User: The target is a LysR family transcriptional regulator from Thermofilum pendens, possibly just one domain of it, and the binder is a nanobody. What site does the nanobody cover?

Target: MSSGSGGGIPHAVKVKFKVWLEGENGALLGEGGVELLRAIQETGSLKEAAKRLNYSYSFAWRYLRKLENRLGFRLVRTLRGGKVGGAAELTDEALRLLEIYTLAEETVRRVVERINLAVAENSL

Starting nanobody: QVQLQESGGGLVQAGGSLRLSCVASGRLSSYDIMVWFRQAPGKERKFVAAIGQHLILYAESVKGRFTISRDNAKNTVHLQMNSLKPEDTAVYYCHSENIITRPGYWGKGTQVTVSS

Backbone model:
């Protein structure tokens, strides 16, 4: 049973969506990983990116390593010989994944927005 | 911060060609993807083609007939449309999105009409 309308709010239905990239062995990159990659590029630092997203540095590092291991290539490289807290940037592979994700998300959003307009127009 | 303006639309006979242009008023970076969408009357906007630094994609319905290209020095994206069909009739919209910072921006559209 739906819990959202116990009191009968017939106009409150809205379609939501999520996008993730998958490989042969399941999910590879979703919203959380995309947000981390974007934050790394914006700040130039995994530590600052983690802080911005309310992650511990160690969690963000392990999460990134897991992504890279599943993908089979690096998403981030350090610019100063791997020094802790040094500058970081996205690899070309990471940028290509962000291009794919961003296009997919925008395309799906447009379809979902069209559906939500139709739902609103026909709400009871 | 980016304003997009499409041009190059018009009326053309089936089998003909048109070249659309989309000029950005702000600076586009290598992180911007540029996308063409089209919208027939009463229909949703549908993906046509996209170009990024690492990506070029086409909708199946236009593959082999349309070519997207980008001139970063002029902040311009083109859509070369060959072998046009009446089904290609639509308003064509240019869209940009920065893959790092977002959000995206839309042009006002340019009408393409393909007569049989």
């Amino acid at each position: 049973m739906s819990s959202g309308s116990g009191g009968g709010i017939p106009h409150a239905v809205k379609v939501k969506f999520k996008v993730w990239l998958e490989g042969e062995n399941g999910a590879l990159l979703g919203e959380g990983g995309v947000e981390l990659l974007r934050a790394i590029q914006e700040t130039g630092s995994l530590k600052e990116a983690a802080k911005r997203l309310n992650y511990s540095y160690s969690f963000a590092w392990r999460y990134l390593r897991k992504l890279e291991n599943r993908l089979g290539f690096r998403l981030v490289r350090t610019l100063r010989g791997g020094k802790v807290g040094g500058a970081a940037e996205l690899t070309d592979e990471a940028l290509r994944l962000l291009e794919i994700y961003t296009l997919a998300e925008e395309t799906v959003r447009r379809v979902v927005e069209r559906i939500n307009l139709a739902v609103a127009e026909n709400s009871l | 911060q980016v304003q997009l303006q499409e041009s190059g639309g018009g009326l053309v006979q089936a089998g003909g060609s048109l070249r659309l242009s989309c000029v950005a008023s702000g600076r586009l970076s290598s992180y911007d993807i540029m996308v063409w969408f089209r919208q027939a009357p009463g229909k949703e906007r549908k993906f046509v083609a996209a170009i990024g630094q690492h990506l070029i994609l086409y909708a199946e319905s236009v593959k082999g007939r349309f070519t997207i290209s980008r001139d970063n020095a002029k902040n311009t994206v083109h859509l070369q449309m060959n072998s046009l069909k009446p089904e290609d009739t639509a308003v064509y919209y240019c869209h940009s999105e920065n893959i790092i910072t977002r959000p995206g921006y839309w042009g006002k559209g340019t009408q393409v009409t393909v007569s049989s």

Expert: It covers a mostly helical surface, including target Arg38, Gln41, Glu42 and the stretch from Asp92 to Arg114, where leucines lie among charged residues. Numbering runs sequentially along each chain, with no antibody scheme. Every structure and binding effect here is predicted by computation, not measured. Each mutant is compared with the baseline, the best design up to that point.

User: What do Leu55→Gly and Leu57→Phe do in the nanobody's CDR2?

Expert: Predicted binding is far weaker. Leu55 rests against target Glu99 and hydrogen-bonds to it through the backbone, while Leu57 grazes target Leu103. The mutant has no reliable pose, and either the lost side chain or the added ring could be responsible.

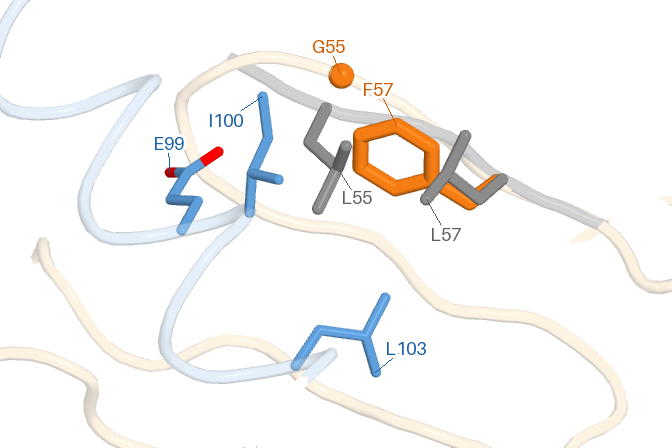
Leu55→Gly and Leu57→Phe overlaid on the baseline pose, with old side chains gray, new ones orange, and target Glu99, Ile100 and Leu103 blue. Each close-up shows one of several predicted models, with close polar atoms joined by dashes; the discussion ignores those that don't recur across predictions.

User: How about Tyr31→Val in CDR1 with Ile99→Val in CDR3?

Expert: The pair comes out behind in the prediction. Tyr31 hydrogen-bonds to target Gln41 and packs against it and Leu95, whereas valine only brushes Leu95. Binder Val99 keeps isoleucine's contacts with target Arg38, Leu98, Glu99 and Thr102. Losing tyrosine's reach is a plausible cause, though neither substitution is isolated.

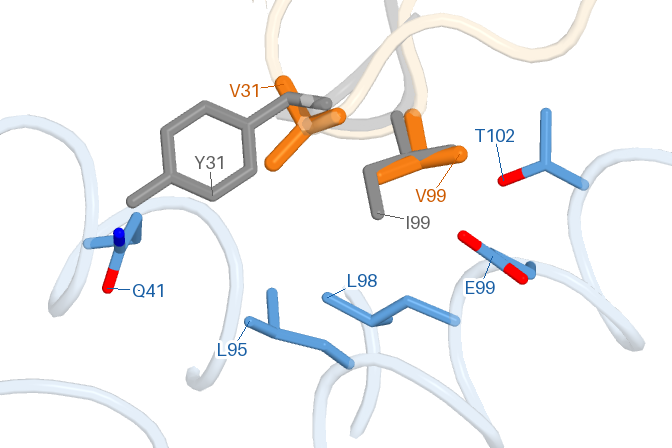
Tyr31→Val and Ile99→Val near target Gln41, Leu95, Leu98, Glu99 and Thr102.

User: And Gly52→Leu in CDR2?

Expert: It falls far behind in the prediction. Gly52 lightly touches target Glu99, and with leucine the nanobody cannot be placed confidently. The loop may lack room for a side chain, or need a backbone shape that suits glycine.

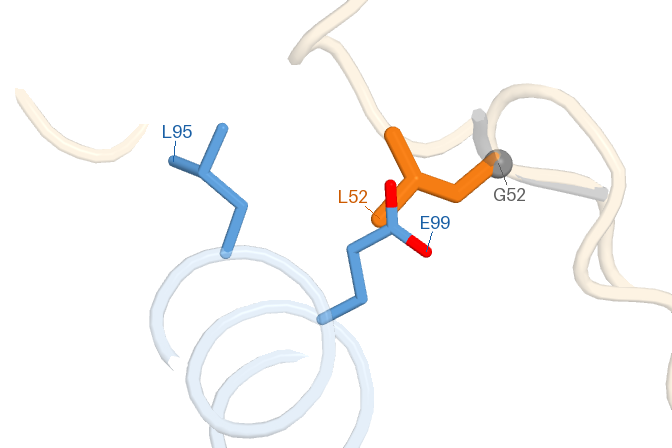
Gly52→Leu overlaid on the baseline pose beside target Leu95 and Glu99.

User: What happens with Leu57→His?

Expert: Predicted binding is much weaker. Leucine's slight contact with target Leu103 gives way to an uncertain pose. A polar ring may fit poorly beside that hydrophobic residue, although so light a contact hardly explains so large a drop.

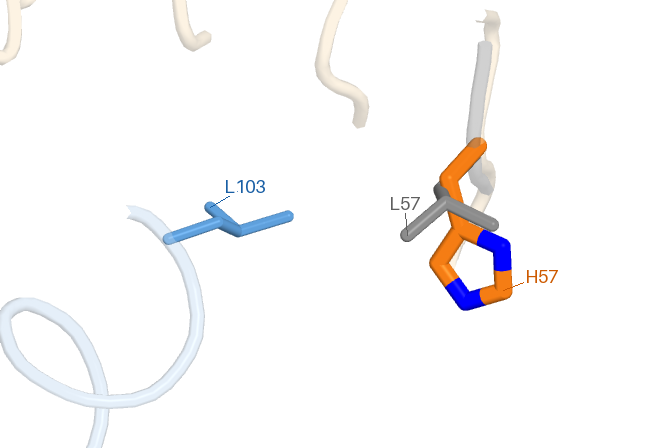
Leu57→His overlaid on the baseline pose near target Leu103.

User: What about Ile33→Val in CDR1?

Expert: The prediction is about level, so the baseline stays. Ile33 lies against target Glu99, Thr102 and Leu103, while the shorter valine keeps only Glu99. The position seems to tolerate a smaller hydrophobic side chain.

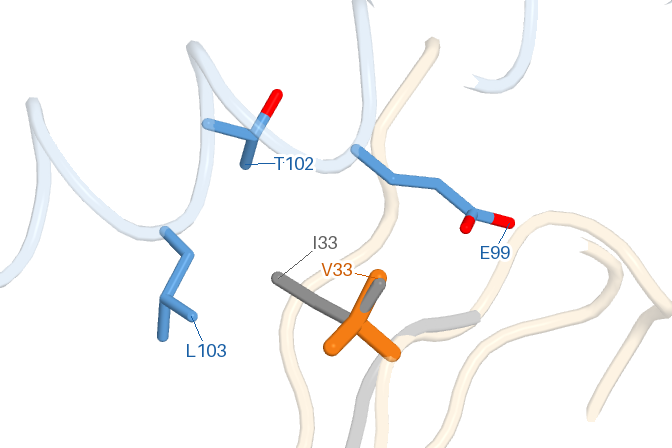
Ile33→Val with target Glu99, Thr102 and Leu103.

User: And the nanobody's Ile99→Leu?

Expert: This mutant comes out behind in the prediction. Leucine keeps the backbone hydrogen bond to target Arg38 and the packing against Leu98, Glu99 and Thr102. Elsewhere, binder Val35 loses target Leu103 and binder His95 loses target Glu106, as in the mutant containing Val99. Isoleucine's exact shape may help seat the surrounding interface.

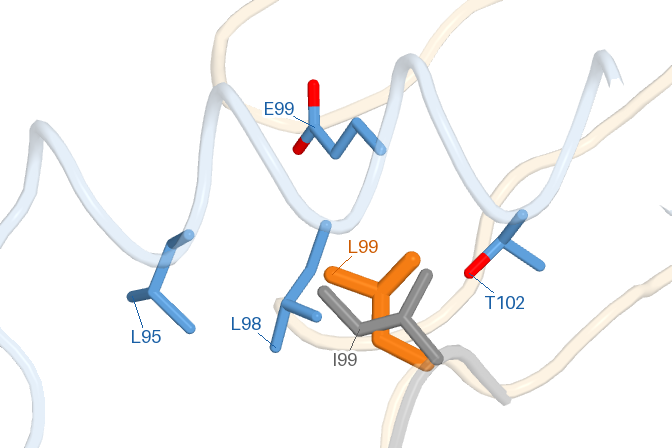
Ile99→Leu among target Leu95, Leu98, Glu99 and Thr102.

User: What does Arg102→Tyr do in CDR3?

Expert: Predicted binding is weaker. Arginine forms a salt bridge with target Glu105, despite sitting near the positive Arg38 and Arg109. Tyrosine instead hydrogen-bonds to target Glu106, and binder Glu97 gains a salt bridge with target Arg110. However, binder Val35 and Phe47 both lose target Leu103. The new polar contacts apparently fail to repay the lost packing and original salt bridge.

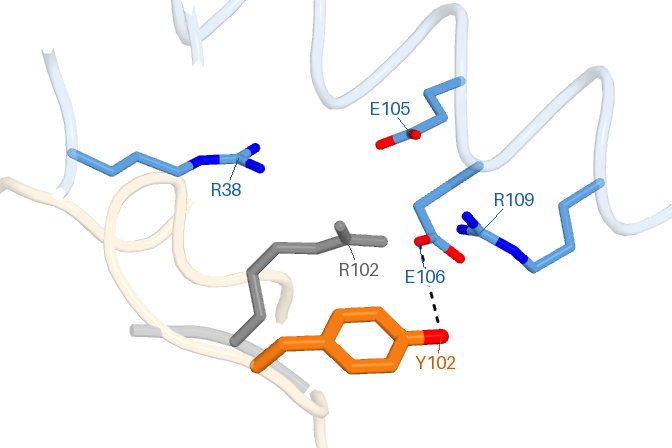
Arg102→Tyr with target Arg38, Glu105, Glu106 and Arg109.

User: What if Ile33→Lys is combined with Ile99→Leu?

Expert: The combination comes out far behind in the prediction. Both isoleucines pack against target Glu99 and Thr102, but the mutant has no dependable pose. Since Ile99→Leu alone costs less, lysine probably adds to the damage, perhaps by burying a charge beside target Leu103.

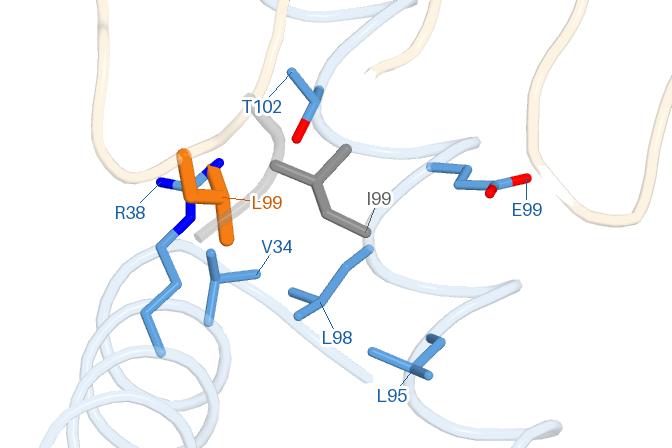
Ile99→Leu overlaid on the baseline pose near target Arg38, Leu98, Glu99 and Thr102.

User: How does Glu97→Ala in CDR3 fare?

Expert: Predicted binding is stronger, and this becomes the baseline. Glu97 touches target Thr102 but puts a negative charge close to target Glu106. Alanine packs against Glu106, and binder His95 gains a hydrogen bond to that same glutamate. Relief of charge repulsion is the likely explanation.

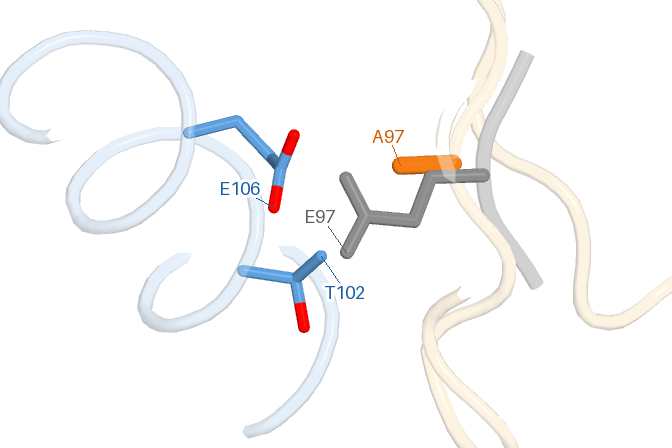
Glu97→Ala beside target Thr102 and Glu106.

User: And Ser30→Lys in CDR1?

Expert: Predicted binding is essentially unchanged, and serine stays. It has no consistent target contact, and lysine only skims target Glu99, seemingly too lightly for the opposite charges to matter.

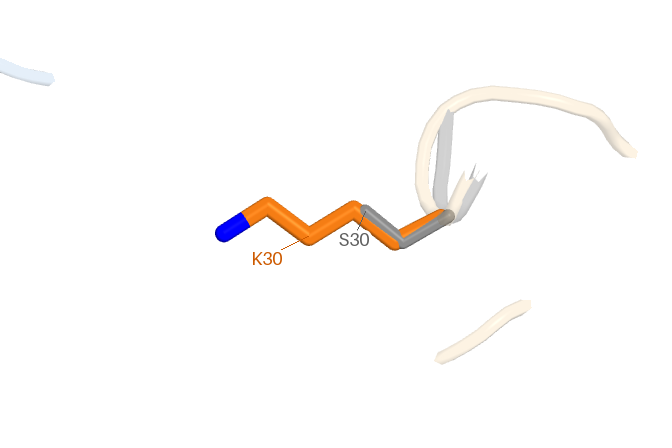
Ser30→Lys, with no target residue close enough to draw.

User: What about Leu55→Asp?

Expert: It lands far behind in the prediction. In this baseline Leu55 packs against target Glu99 and Ile100, while aspartate leaves no trustworthy pose. It plausibly both removes hydrophobic packing and repels Glu99.

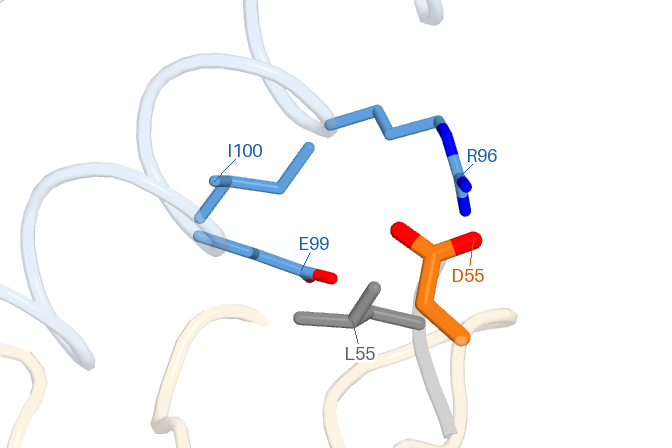
Leu55→Asp overlaid on the baseline pose near target Arg96, Glu99 and Ile100.

User: And Tyr31→Phe together with Leu55→Pro?

Expert: Predicted binding is far weaker. Phe31 keeps its packing on target Gln41 and Leu95 but loses the hydrogen bond. Proline, which has no backbone NH, loses the bond to target Glu99 and just grazes Arg96. Binder Gln53 also loses its bond to Glu99, and binder His54 leaves target Asp92 and Leu95. That spread through CDR2 points toward proline, without clearing phenylalanine.

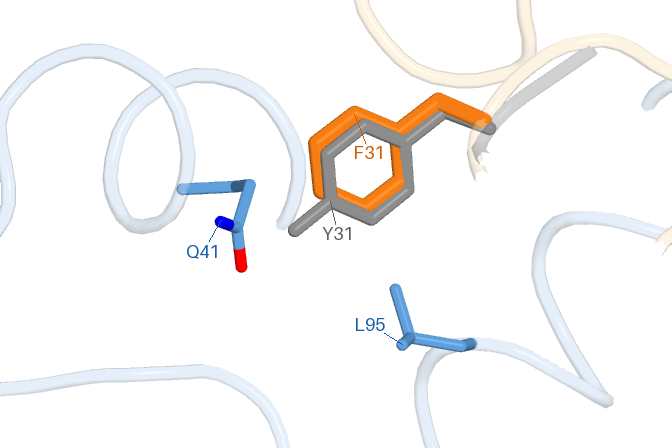
Tyr31→Phe beside target Gln41 and Leu95.

User: What does His54→Phe do in CDR2?

Expert: It comes out ahead in the prediction and is carried forward. Both rings lie against target Asp92, Leu95, Arg96 and Glu99. The backbone hydrogen bond to Glu99 survives, the one to Arg96 goes, and binder Gly42 gains one to target Arg114. The more hydrophobic ring may better suit Leu95 and the carbon portions of the charged side chains.

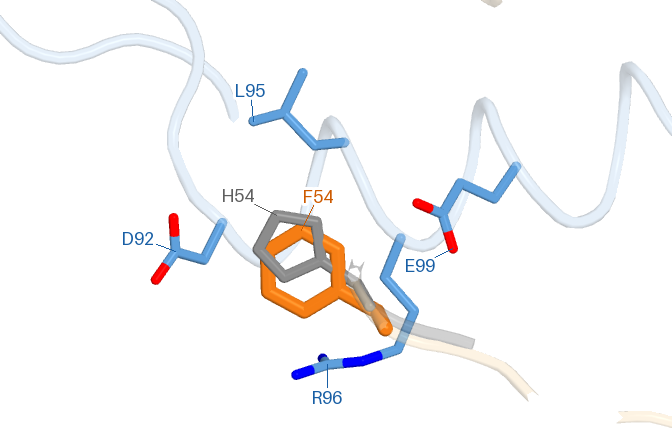
His54→Phe against target Asp92, Leu95, Arg96 and Glu99.

User: How about Leu55→Ile?

Expert: The prediction barely moves, so leucine remains. Isoleucine keeps the backbone bond and packing with target Glu99, though it loses target Ile100, and the Gly42 bond disappears. A hydrophobic side chain of similar size appears sufficient here.

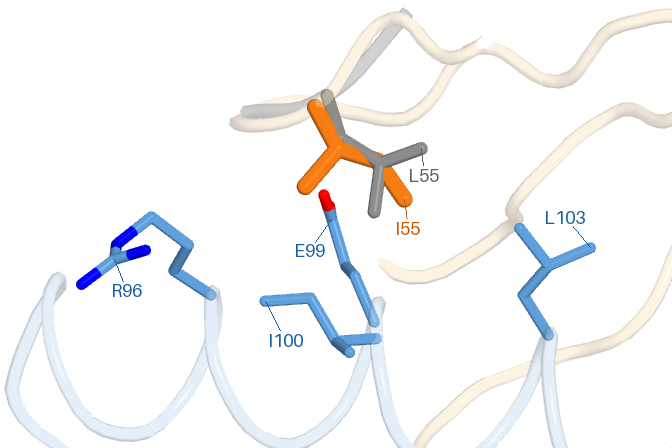
Leu55→Ile near target Arg96, Glu99, Ile100 and Leu103.

User: What about Ile33→Leu with Leu57→Val?

Expert: Together they give stronger predicted binding and form the new baseline. Leu33 keeps target Thr102 and Leu103 but drops Glu99. Val57 contacts Leu103, as leucine does in the preceding baseline, and binder Leu55 now reaches it too. A snugger hydrophobic cluster could explain the gain, but neither substitution can take sole credit.

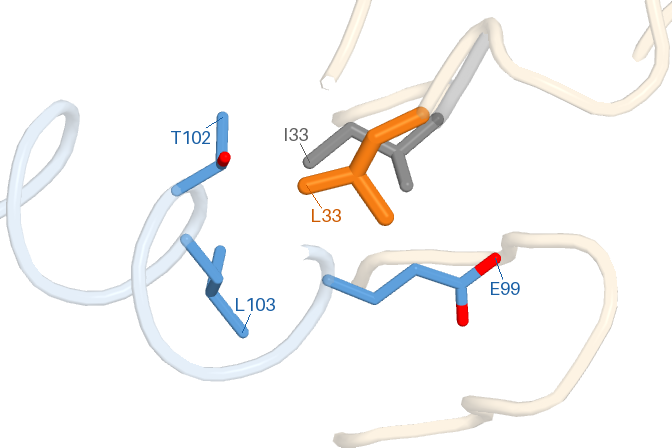
Ile33→Leu with target Glu99, Thr102 and Leu103.

User: And Ser30→Lys with Gln53→Lys?

Expert: They come out about even in the prediction, leaving the baseline as it is. Binder residue 30 grazes target Glu99 either way, and residue 53 keeps its backbone hydrogen bond to it. Neither lysine forms a salt bridge.

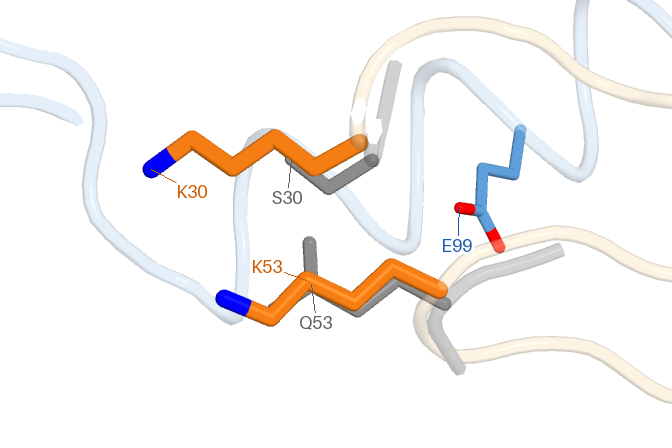
Ser30→Lys and Gln53→Lys near target Glu99.

User: What happens with Gln53→Lys and Ile56→Leu in CDR2, plus Pro103→Lys and Gly104→Thr in CDR3?

Expert: This mutant comes out ahead in the prediction, and all four substitutions are kept. Lys53 retains the backbone bond to target Glu99, binder positions 56 and 103 still make no lasting contact, and Thr104 brushes target Glu106. Binder Ala97 regains packing on Glu106, while Val57 loses target Leu103. These small shifts do not explain the gain or single out a substitution.

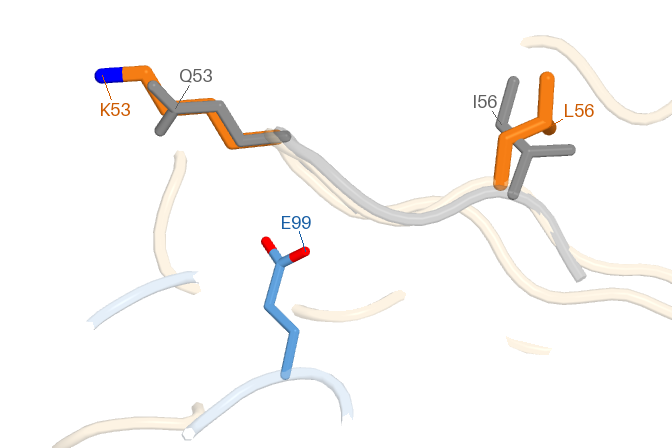
Gln53→Lys and Ile56→Leu with target Glu99.

User: Which design is best overall?

Expert: That last mutant, which has a confidently modelled interface and far stronger predicted binding than the start. It carries Ile33→Leu, Gln53→Lys, His54→Phe, Ile56→Leu, Leu57→Val, Glu97→Ala, Pro103→Lys and Gly104→Thr.

Final nanobody: QVQLQESGGGLVQAGGSLRLSCVASGRLSSYDLMVWFRQAPGKERKFVAAIGKFLLVYAESVKGRFTISRDNAKNTVHLQMNSLKPEDTAVYYCHSANIITRKTYWGKGTQVTVSS

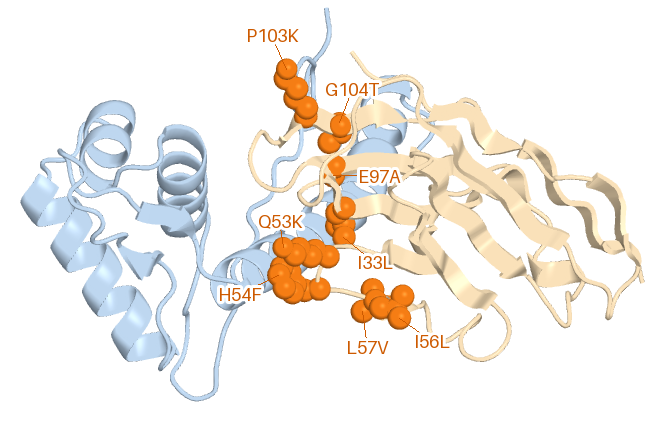
The whole final complex, with the target pale blue, the nanobody pale orange and side chains that differ from the start as orange spheres.

User: So what does this target want from a binder?

Expert: The predictions favor hydrophobic packing around target Leu103, supplied by binder Leu33, Val35, Phe47, Ala50 and Leu55. They also favor backbone hydrogen bonds from binder residues 53 to 55 to target Glu99, with phenylalanine at 54, leucine or isoleucine at 55, glycine at 52 and a compact aliphatic residue at 57.

In CDR3, they favor keeping Ile99 and Arg102, and placing a small neutral residue at 97 so that His95 can bond to target Glu106. Binder Tyr31 holds target Gln41 and seems worth keeping, though it is never changed alone. Framework Phe37, Arg45 and Trp106 complete the interface around target Arg110.

The predictions disfavor acidic side chains facing target Glu99 or Glu106, bulk at binder position 52 and histidine at 57. Glycine or proline at 55, phenylalanine at 57 and lysine at 33 also look risky, although each appears only alongside another substitution.